Improving a minibinder against a Hyphomicrobiales glucuronosyltransferase

Target sequence: MILVSVGTQLPFDRLIRAIDDIAPKLDEEIVAQIGVTAYRPSNVTFHKTLAPIAYEDLVKQARVLVSHAGIGTILGAQKHKKPIVIFPRQAQFGEHRNDHQLATCRQLRHYKGVYVAETEAMLLETLQRGDLEPLTSSSAPDRRDGLIRFLRDFIDA

Starting binder sequence: QYPDARESFAIIFFLWGGEERGRQLSRLVDRFFELLEQGRADYEKAEIFFSKIVETIRAEHPELGEMAEREKKYALELVERARRAAAQ

Backbone model:
């Protein structure tokens, strides 16, 4: 199952249309949380909103997550060790004020478990792969705690 | 003035630190940007603050380290722009 989410704050018609267009070619169940997106897909199961528990249950069932570069969706993928495909918002389509976040997303192309698809064709190609790697977290807590302590002390000084 | 840099640092911190520590790091960066907006920190303090982030992450994870370096550069450019605007 492919889980698509655009969050609840901003519409993302271009992503939902792209998923709808490629759905017949994937031969796999697609579930989409469309939030406030106006376009209603005809080839996928969709929900405007999902309770947090219901969303988390779908994340656990998913083979792969598809989303914008949202912290919540990246964190969900990491927590449940799922691959994530980021379809970034772009200023040229009126989806963001600028492309700083797009540039950040492009740097993630080589990060294990994160995939970047900027077009419908890239999205289809990526979702057809059987070898998508899970997104996992580092296991070096001492270095992280040391940085937290340093920054806190630096601010408080 | 700093929402784009805050968002990009948050992505880096959650990927590197996970949920709990990523959230803590993001809050610390948000607090530091507030000090910059209030005039209670300057370019020199910003360079020290962000350089520590970069060197710590790069030592463990070179790719995230390079992302953090680019964000440091962007954040310092924003600090300098704000300083110039205030002088005019």
């Amino acid at each position: 199952m492919i889980l698509v989410s655009v969050g609840t704050q901003l519409p993302f018609d271009r992503l939902i249309r792209a998923i709808d267009d490629i759905a017949p070619k994937l031969d796999e169940e697609i579930v989409a949380q469309i939030g406030v997106t106006a376009y209603r897909p005809s080839n996928v199961t969709f929900h405007k909103t999902l309770a947090p528990i219901a969303y988390e249950d779908l994340v656990k069932q998913a083979r792969v997550l598809v989303s914008h570069a949202g912290i919540g969706t990246i964190l969900g993928a990491q927590k449940h060790k799922k691959p994530i495909v980021i379809f970034p918002r772009q200023a040229q389509f009126g989806e963001h004020r600028n492309d700083h976040q797009l540039a950040t997303c492009r740097q993630l192309r080589h990060y294990k478990g994160v995939y970047v698809a900027e077009t419908e064709a890239m999205l289809l190609e990526t979702l057809q792969r059987g070898d998508l790697e899970p997104l996992t977290s580092s296991s070096a807590p001492d270095r992280r705690d040391g940085l937290i302590r340093f920054l806190r002390d630096f601010i408080d000084a | 003035q700093y929402p784009d840099a805050r968002e990009s640092f948050a992505i880096i911190f959650f990927l590197w630190g996970g949920e709990e520590r990523g959230r803590q790091l993001s809050r610390l960066v948000d607090r530091f940007f507030e000090l910059l907006e209030q005039g209670r920190a300057d370019y020199e303090k910003a360079e020290i603050f962000f350089s520590k982030i970069v060197e710590t992450i790069r030592a463990e994870h070179p790719e995230l380290g390079e992302m953090a370096e680019r964000e440091k550069k962007y954040a310092l450019e924003l600090v300098e722009r704000a300083r110039r605007a205030a002088a005019q």

All structures and binding outcomes described here are computed predictions, not measurements.

Does the M67A edit tend to improve or spoil the starting binder's hold on the target?

Result: It tends to improve predicted binding, and this mutant becomes the template for further edits. Met67, in the binder's fourth helix, lies against target Gln107 and Leu108, which alanine only grazes. Binder Glu60 also gains a salt bridge to target Arg143. The long methionine may cost more to accommodate than its contacts repay.

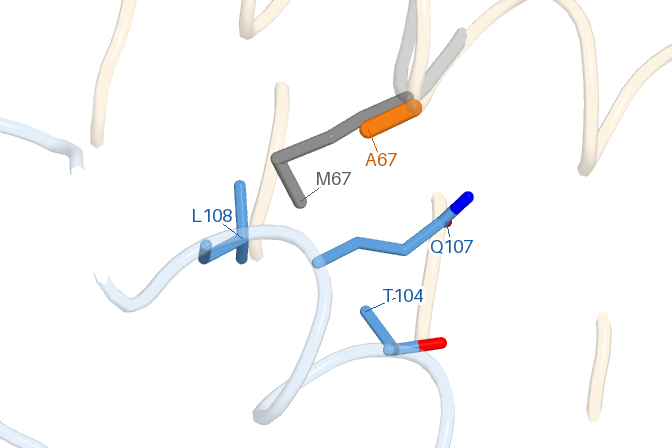
M67A beside target Thr104, Gln107 and Leu108, with the old side chain gray, the new one orange and target residues blue. Only one of the repeated predictions is pictured each time, with dashes for its possible hydrogen bonds; the description keeps to bonds found in a majority of the models.

Is the template improved by E19D?

Result: It appears not; predicted binding worsens greatly. In the binder's second helix, Glu19 rests on target Leu75, whereas the shorter aspartate pairs with target Arg144. Despite some new contacts along the first helix, binder Asp4 leaves target His100 and binder Ser8 loses its hydrogen bond to target Thr104. The new salt bridge may come at the expense of the fit elsewhere.

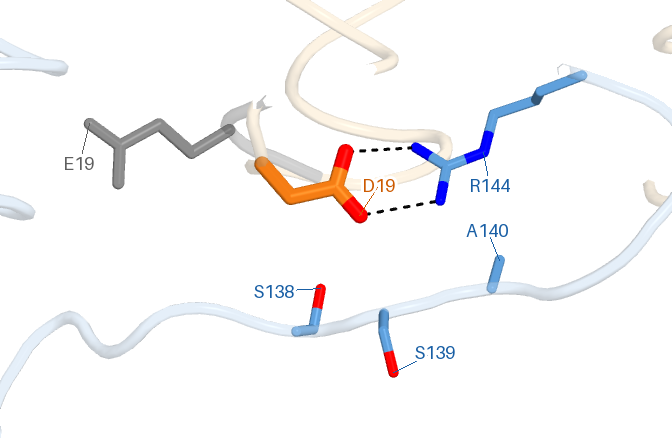
E19D near target Ser139, Ala140 and Arg144, with the old binder laid onto the new pose.

Does the E7I/R21E/L64P/Y74G mutant represent an improvement?

Result: No, a large predicted regression. Binder Arg21, in the second helix, forms a salt bridge with target Asp145; glutamate pairs with target Arg144 instead but faces Asp145 with a like charge. Ile7 gives up a salt bridge to target Arg97, while Gly74 and the unedited Asp4 lose target His100. Pro64 still meets target Tyr111, but proline and glycine could both unsettle the fourth helix. Any of these may contribute.

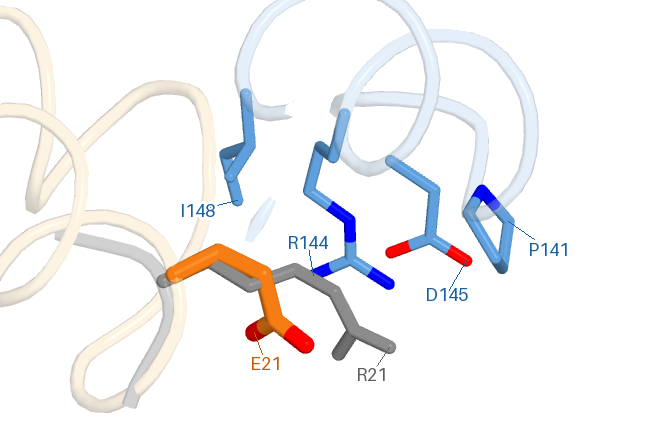
R21E among target Pro141, Arg144, Asp145 and Ile148.

Does G17A tend to help or harm binding?

Result: It seems to do neither in the prediction. At the end of the binder's first helix, the added methyl group turns a glancing touch on target Arg144 into packing. Meanwhile, binder Glu7 loses its salt bridge to target Arg97, and binder His61 loosens from target Tyr111. Alanine fits, but the template keeps glycine.

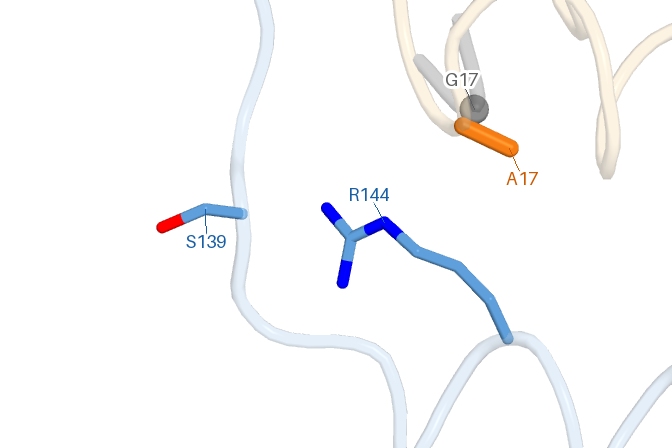
G17A beside target Ser139 and Arg144.

Is the binder improved by L28F?

Result: It appears not; computed binding worsens. Leucine and phenylalanine both reach from the second helix to target Ile148, Leu151, Arg152 and Ile155. Contacts shift elsewhere, and the losses include the nearby salt bridge from binder Arg31 to target Asp156. The ring finds no new partners and may be too bulky for a site that leucine already fills.

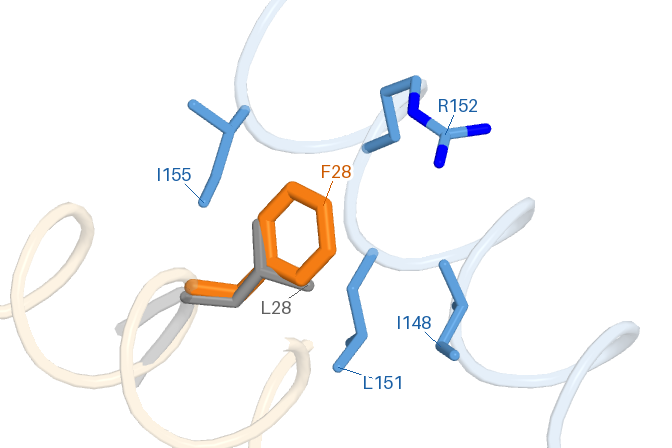
L28F against target Ile148, Leu151, Arg152 and Ile155.

Does P3E/R70N represent an improvement?

Result: Yes, a predicted improvement, and this mutant becomes the template. In the binder's fourth helix, Arg70 merely leans on target Gln107, whereas asparagine forms a hydrogen bond with it, amide to amide. Glu3 has no lasting target contact, but replacing proline might steady the first helix. The two edits come together, so neither can claim the gain.

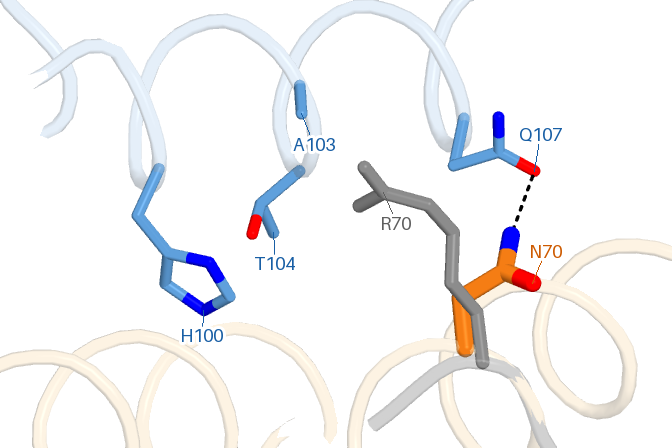
R70N near target His100, Ala103, Thr104 and Gln107.

Does E66Q tend to improve or spoil binding?

Result: Neither, according to the prediction. This fourth-helix position only brushes target Gln107, with or without its negative charge, so the edit probably has little to act on.

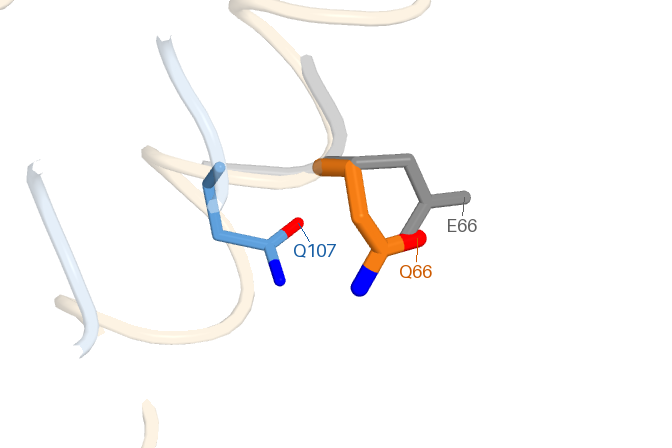
E66Q beside target Gln107.

Is the template improved by D4T?

Result: It appears not; modelled binding weakens. Near the start of the binder's first helix, Asp4 makes a salt bridge to target Arg97 and a hydrogen bond to Asn98, and rests on His100. Threonine keeps only the His100 contact. This polar patch seems to prefer a carboxylate, which offers both a charge and hydrogen-bond acceptors.

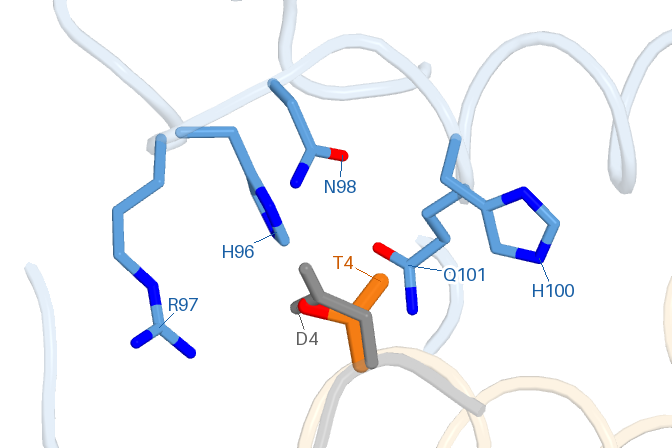
D4T near target Arg97, Asn98 and His100.

Does the I11Y/N70H mutant represent a step forward?

Result: No, a predicted regression. Binder Ile11, in the first helix, sits on target Ile71 and Ile74. Tyrosine also reaches Ala69, Ile86 and Leu108, but may crowd this greasy site or bury its hydroxyl without a partner. Binder His70 touches target Gln107 without the former hydrogen bond. Either edit could be responsible; more contacts need not mean a better fit.

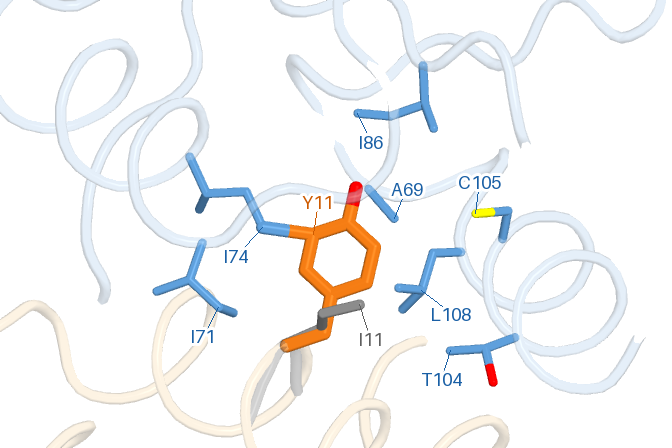
I11Y among target Ala69, Ile71, Ile74, Ile86 and Leu108.

Does E60D tend to help or harm binding?

Result: It is predicted to do neither. In this template, Glu60 of the binder's third helix lies on target Arg143 and pairs with Arg144. Aspartate keeps Arg143 and exchanges the salt bridge for contact with Ser139 and a hydrogen bond to the Ala140 backbone, apparently an even trade.

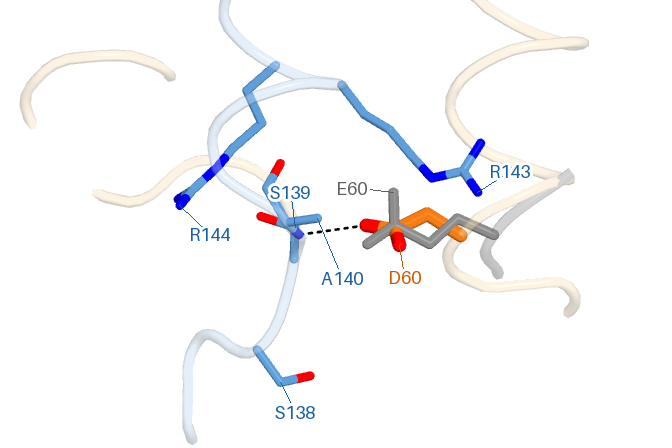
E60D near target Ser139, Ala140, Arg143 and Arg144.

Is the binder improved by I48K/T56V/H61L/N70G?

Result: It appears not; predicted binding worsens. In the binder's third helix, Lys48 still meets target Phe154, and Val56 still meets target Arg143 and Leu147. In the following loop, Leu61 settles on target Tyr111. Gly70, however, loses target Gln107, while binder Trp16 and Ile53 slip off target Arg143 and Leu147, respectively. These losses, or a new charge beside an aromatic ring, may explain the decline.

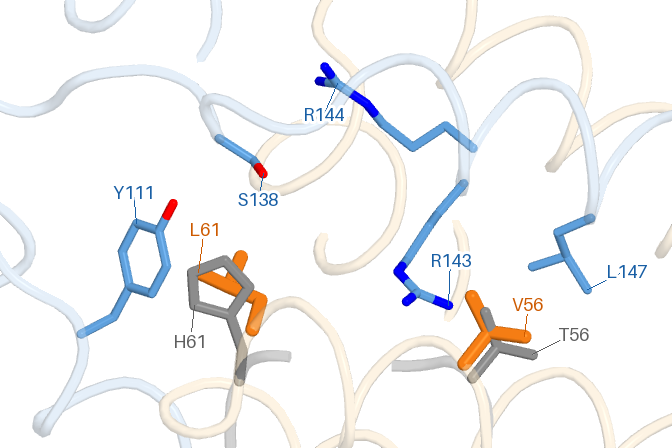
T56V and H61L near target Tyr111, Arg143 and Leu147.

Does L15Q/F49W/K52E/E63R represent an improvement?

Result: No, a large predicted regression, with the binder shifting on the target. Leu15 of the first helix nestles among target Ile74, Leu108, Tyr111 and Leu135, and polar glutamine holds none of them. Binder Arg63 loses target His110, and binder Asp4 loses its partners too. In the third helix, Trp49 and Glu52 remain on the target's hydrophobic stretch around Phe150 and Leu151. Losing the leucine is a plausible cause, though it is not tested alone.

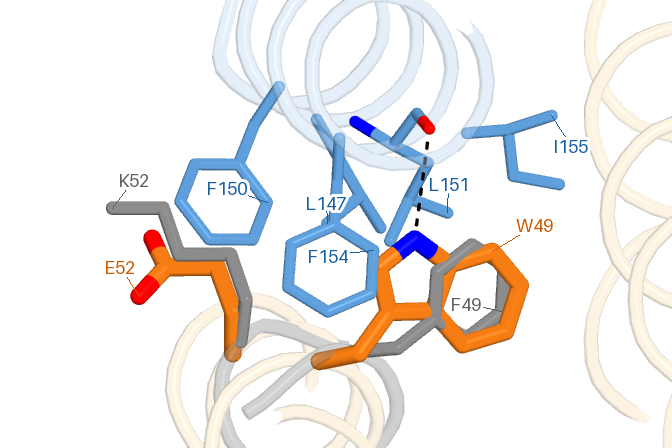
F49W and K52E near target Leu147, Phe150, Leu151, Phe154 and Ile155, with the old binder laid onto the new pose.

Does I11V/G18Q/F32M/E71V tend to improve or spoil binding?

Result: It tends to spoil predicted binding severely. Binder Val11 keeps target Ile71 and Ile74, and Gln18, in a binder loop, reaches target Arg144. Binder Met32 retains target Ile155 but loses Phe154. In the fourth helix, Val71 cannot supply glutamate's hydrogen bond to target His100, and binder Asp4 and Ser8 lose hold of target His100 and Thr104. Disruption of this polar cluster may matter, but no edit is isolated.

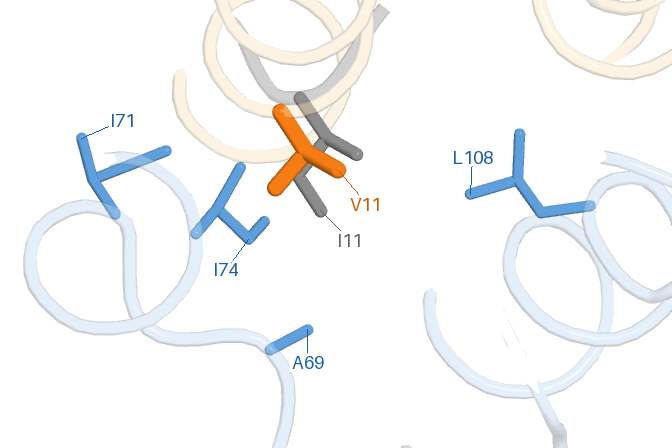
I11V near target Ala69, Ile71, Ile74 and Leu108.

Is the template improved by F14M/N70Q?

Result: It appears not; predicted binding hardly changes. In the binder's first helix, methionine covers target Ile71 and Leu75 as phenylalanine does, and the backbone still bonds to target Gln78. Binder Gln70 touches target Gln107 without a hydrogen bond. Neither the ring nor that bond seems essential.

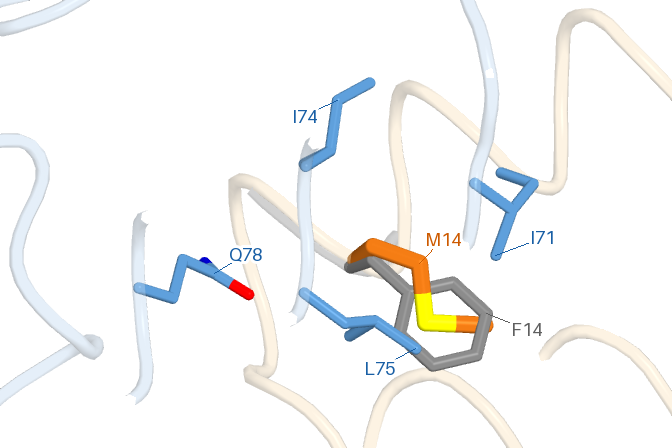
F14M beside target Ile71, Ile74, Leu75 and Gln78.

Does the E19D/F32M/H61N/A82I mutant represent an improvement?

Result: No; predicted binding is neither better nor worse. Binder Met32, in the second helix, again loses target Phe154, but binder Leu35 and Lys45 gain contacts at that end of the target, perhaps offsetting losses nearby. Binder Asn61 meets target Tyr111, and Ile82 stays clear of the interface. Here binder Asp19 remains on target Leu75, so the earlier cost of E19D seems to depend on the surrounding sequence and pose.

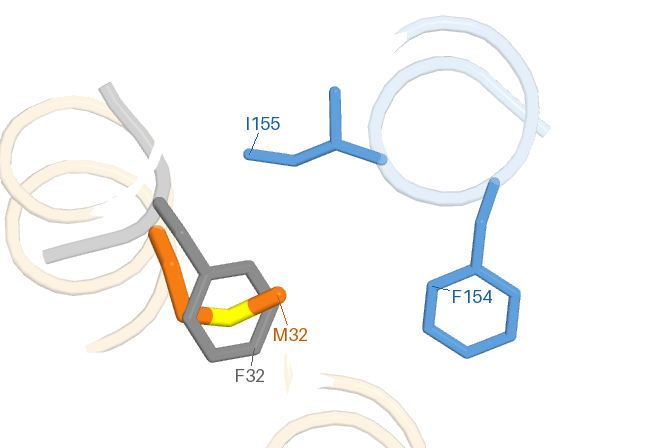
F32M beside target Phe154 and Ile155.

Does F14L/R21N/L64M/N70L tend to help or harm binding?

Result: It tends to harm predicted binding greatly. Binder Leu14 and Met64 keep the contacts of the residues they replace. Asn21, shorter than arginine and uncharged, loses the salt bridge to target Asp145 and the packing on Pro141 and Ile148. Binder Leu70 moves from target Gln107 to Ala103, and binder Asp4 and Ser8 lose hydrogen bonds. Both mutants that replace Arg21 fare badly, which suggests it matters, although each carries other edits.

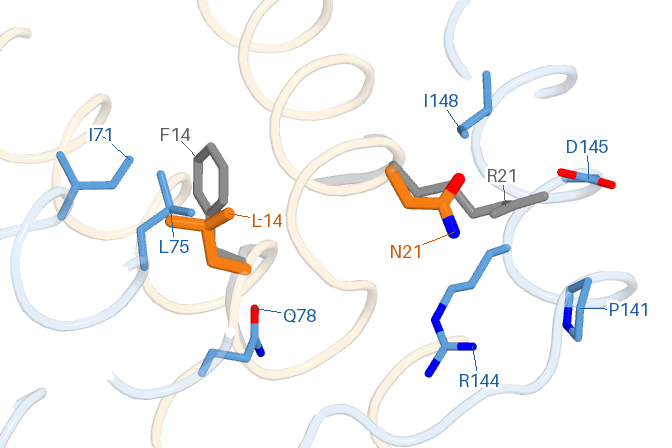
F14L and R21N near target Ile71, Leu75, Gln78, Arg144, Asp145 and Ile148.

Is the binder improved by W16Q/G17Q/E63H/Y74T?

Result: It appears not; predicted binding worsens sharply, and the binder cannot be placed reliably on the target. In the template, Trp16 of the first helix spreads across target Arg143, Arg144 and Leu147, while Glu63 and Tyr74 of the fourth meet target His110 and His100. Removing the broad tryptophan ring may be costly, but without a dependable structure there are no new contacts to judge by.

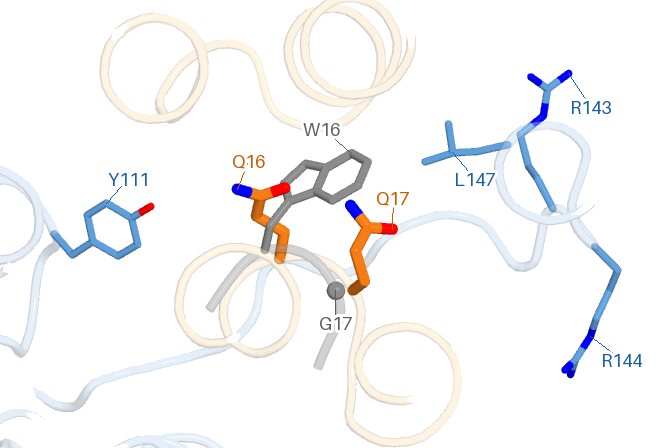
W16Q and G17Q near target Tyr111, Arg143, Arg144 and Leu147.

Does E7R/F14I/G17A/E60D represent an improvement?

Result: Yes, a predicted improvement, and all of these edits are kept. Binder Arg7 only skims target Ala69 and Gln101, and Ile14 preserves the contacts with target Ile71, Leu75 and Gln78. Binder Ala17 rests on target Arg144, while Asp60 pairs with target Arg143 and bonds to the Ala140 backbone. Binder Trp16 gains packing and a backbone hydrogen bond with target Ser139. A closer fit along this target loop may help, but G17A and E60D each do little alone, so the credit belongs to the combination.

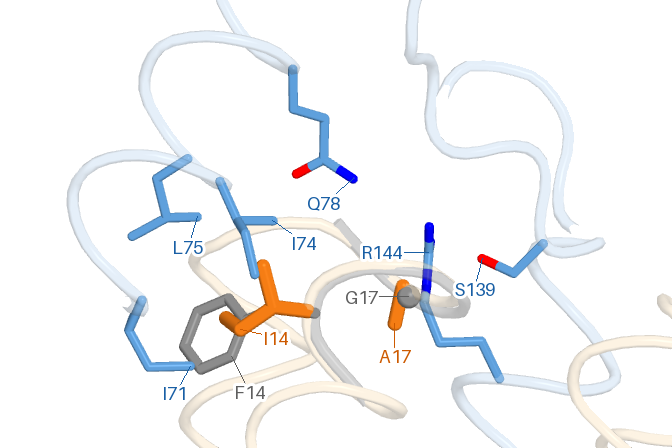
F14I and G17A near target Ile71, Leu75, Gln78, Ser139 and Arg144.

This mutant is the best design overall, with a confidently modelled interface and far better predicted binding than the starting binder. It carries P3E/E7R/F14I/G17A/E60D/M67A/R70N.

Final binder sequence: QYEDARRSFAIIFILWAGEERGRQLSRLVDRFFELLEQGRADYEKAEIFFSKIVETIRADHPELGEAAENEKKYALELVERARRAAAQ

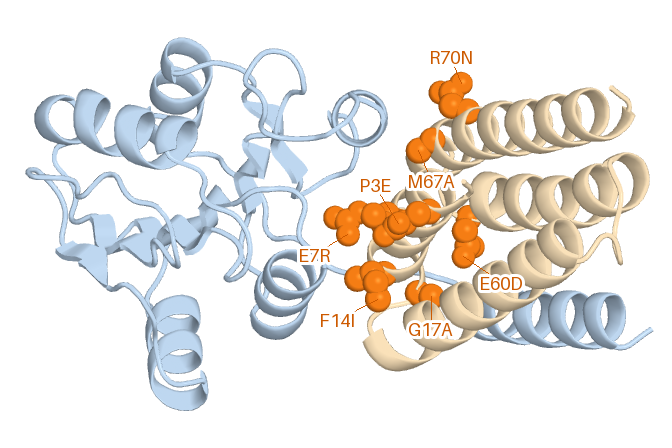
The whole final complex, with the target pale blue, the binder pale orange and side chains that differ from the start as orange spheres.

The predictions favor a binder that covers two hydrophobic areas with side chains of fitting size. Binder Ile11, Ile14 and Leu15 serve the area formed by target Ile71, Ile74, Leu75, Leu108 and Tyr111. Binder Trp16, Leu25, Leu28, Phe32, Phe49 and Ile53 cover the target helix running from Arg144 to Ile155. Positions 14 and 32 can take methionine in some combinations, whereas phenylalanine at 28 is unfavorable.

Around these areas, the predictions favor matched polar partners: binder Asp4, Ser8 and Glu71 at target Asn98, His100 and Thr104; binder Arg21 and Arg31 opposite target Asp145 and Asp156; and an acid at binder position 60 near target Arg143. Beside target Gln107, they favor a small side chain at binder position 67 and accept an amide at 70.

They disfavor replacing Asp4 with threonine and, on the less certain evidence of combined edits, removing Arg21, putting tyrosine at 11, making positions 15 or 16 polar, or placing proline or glycine in the fourth helix. Above all, they warn against gaining a contact while loosening the cluster around target His100, which comes apart in most of the largest predicted declines.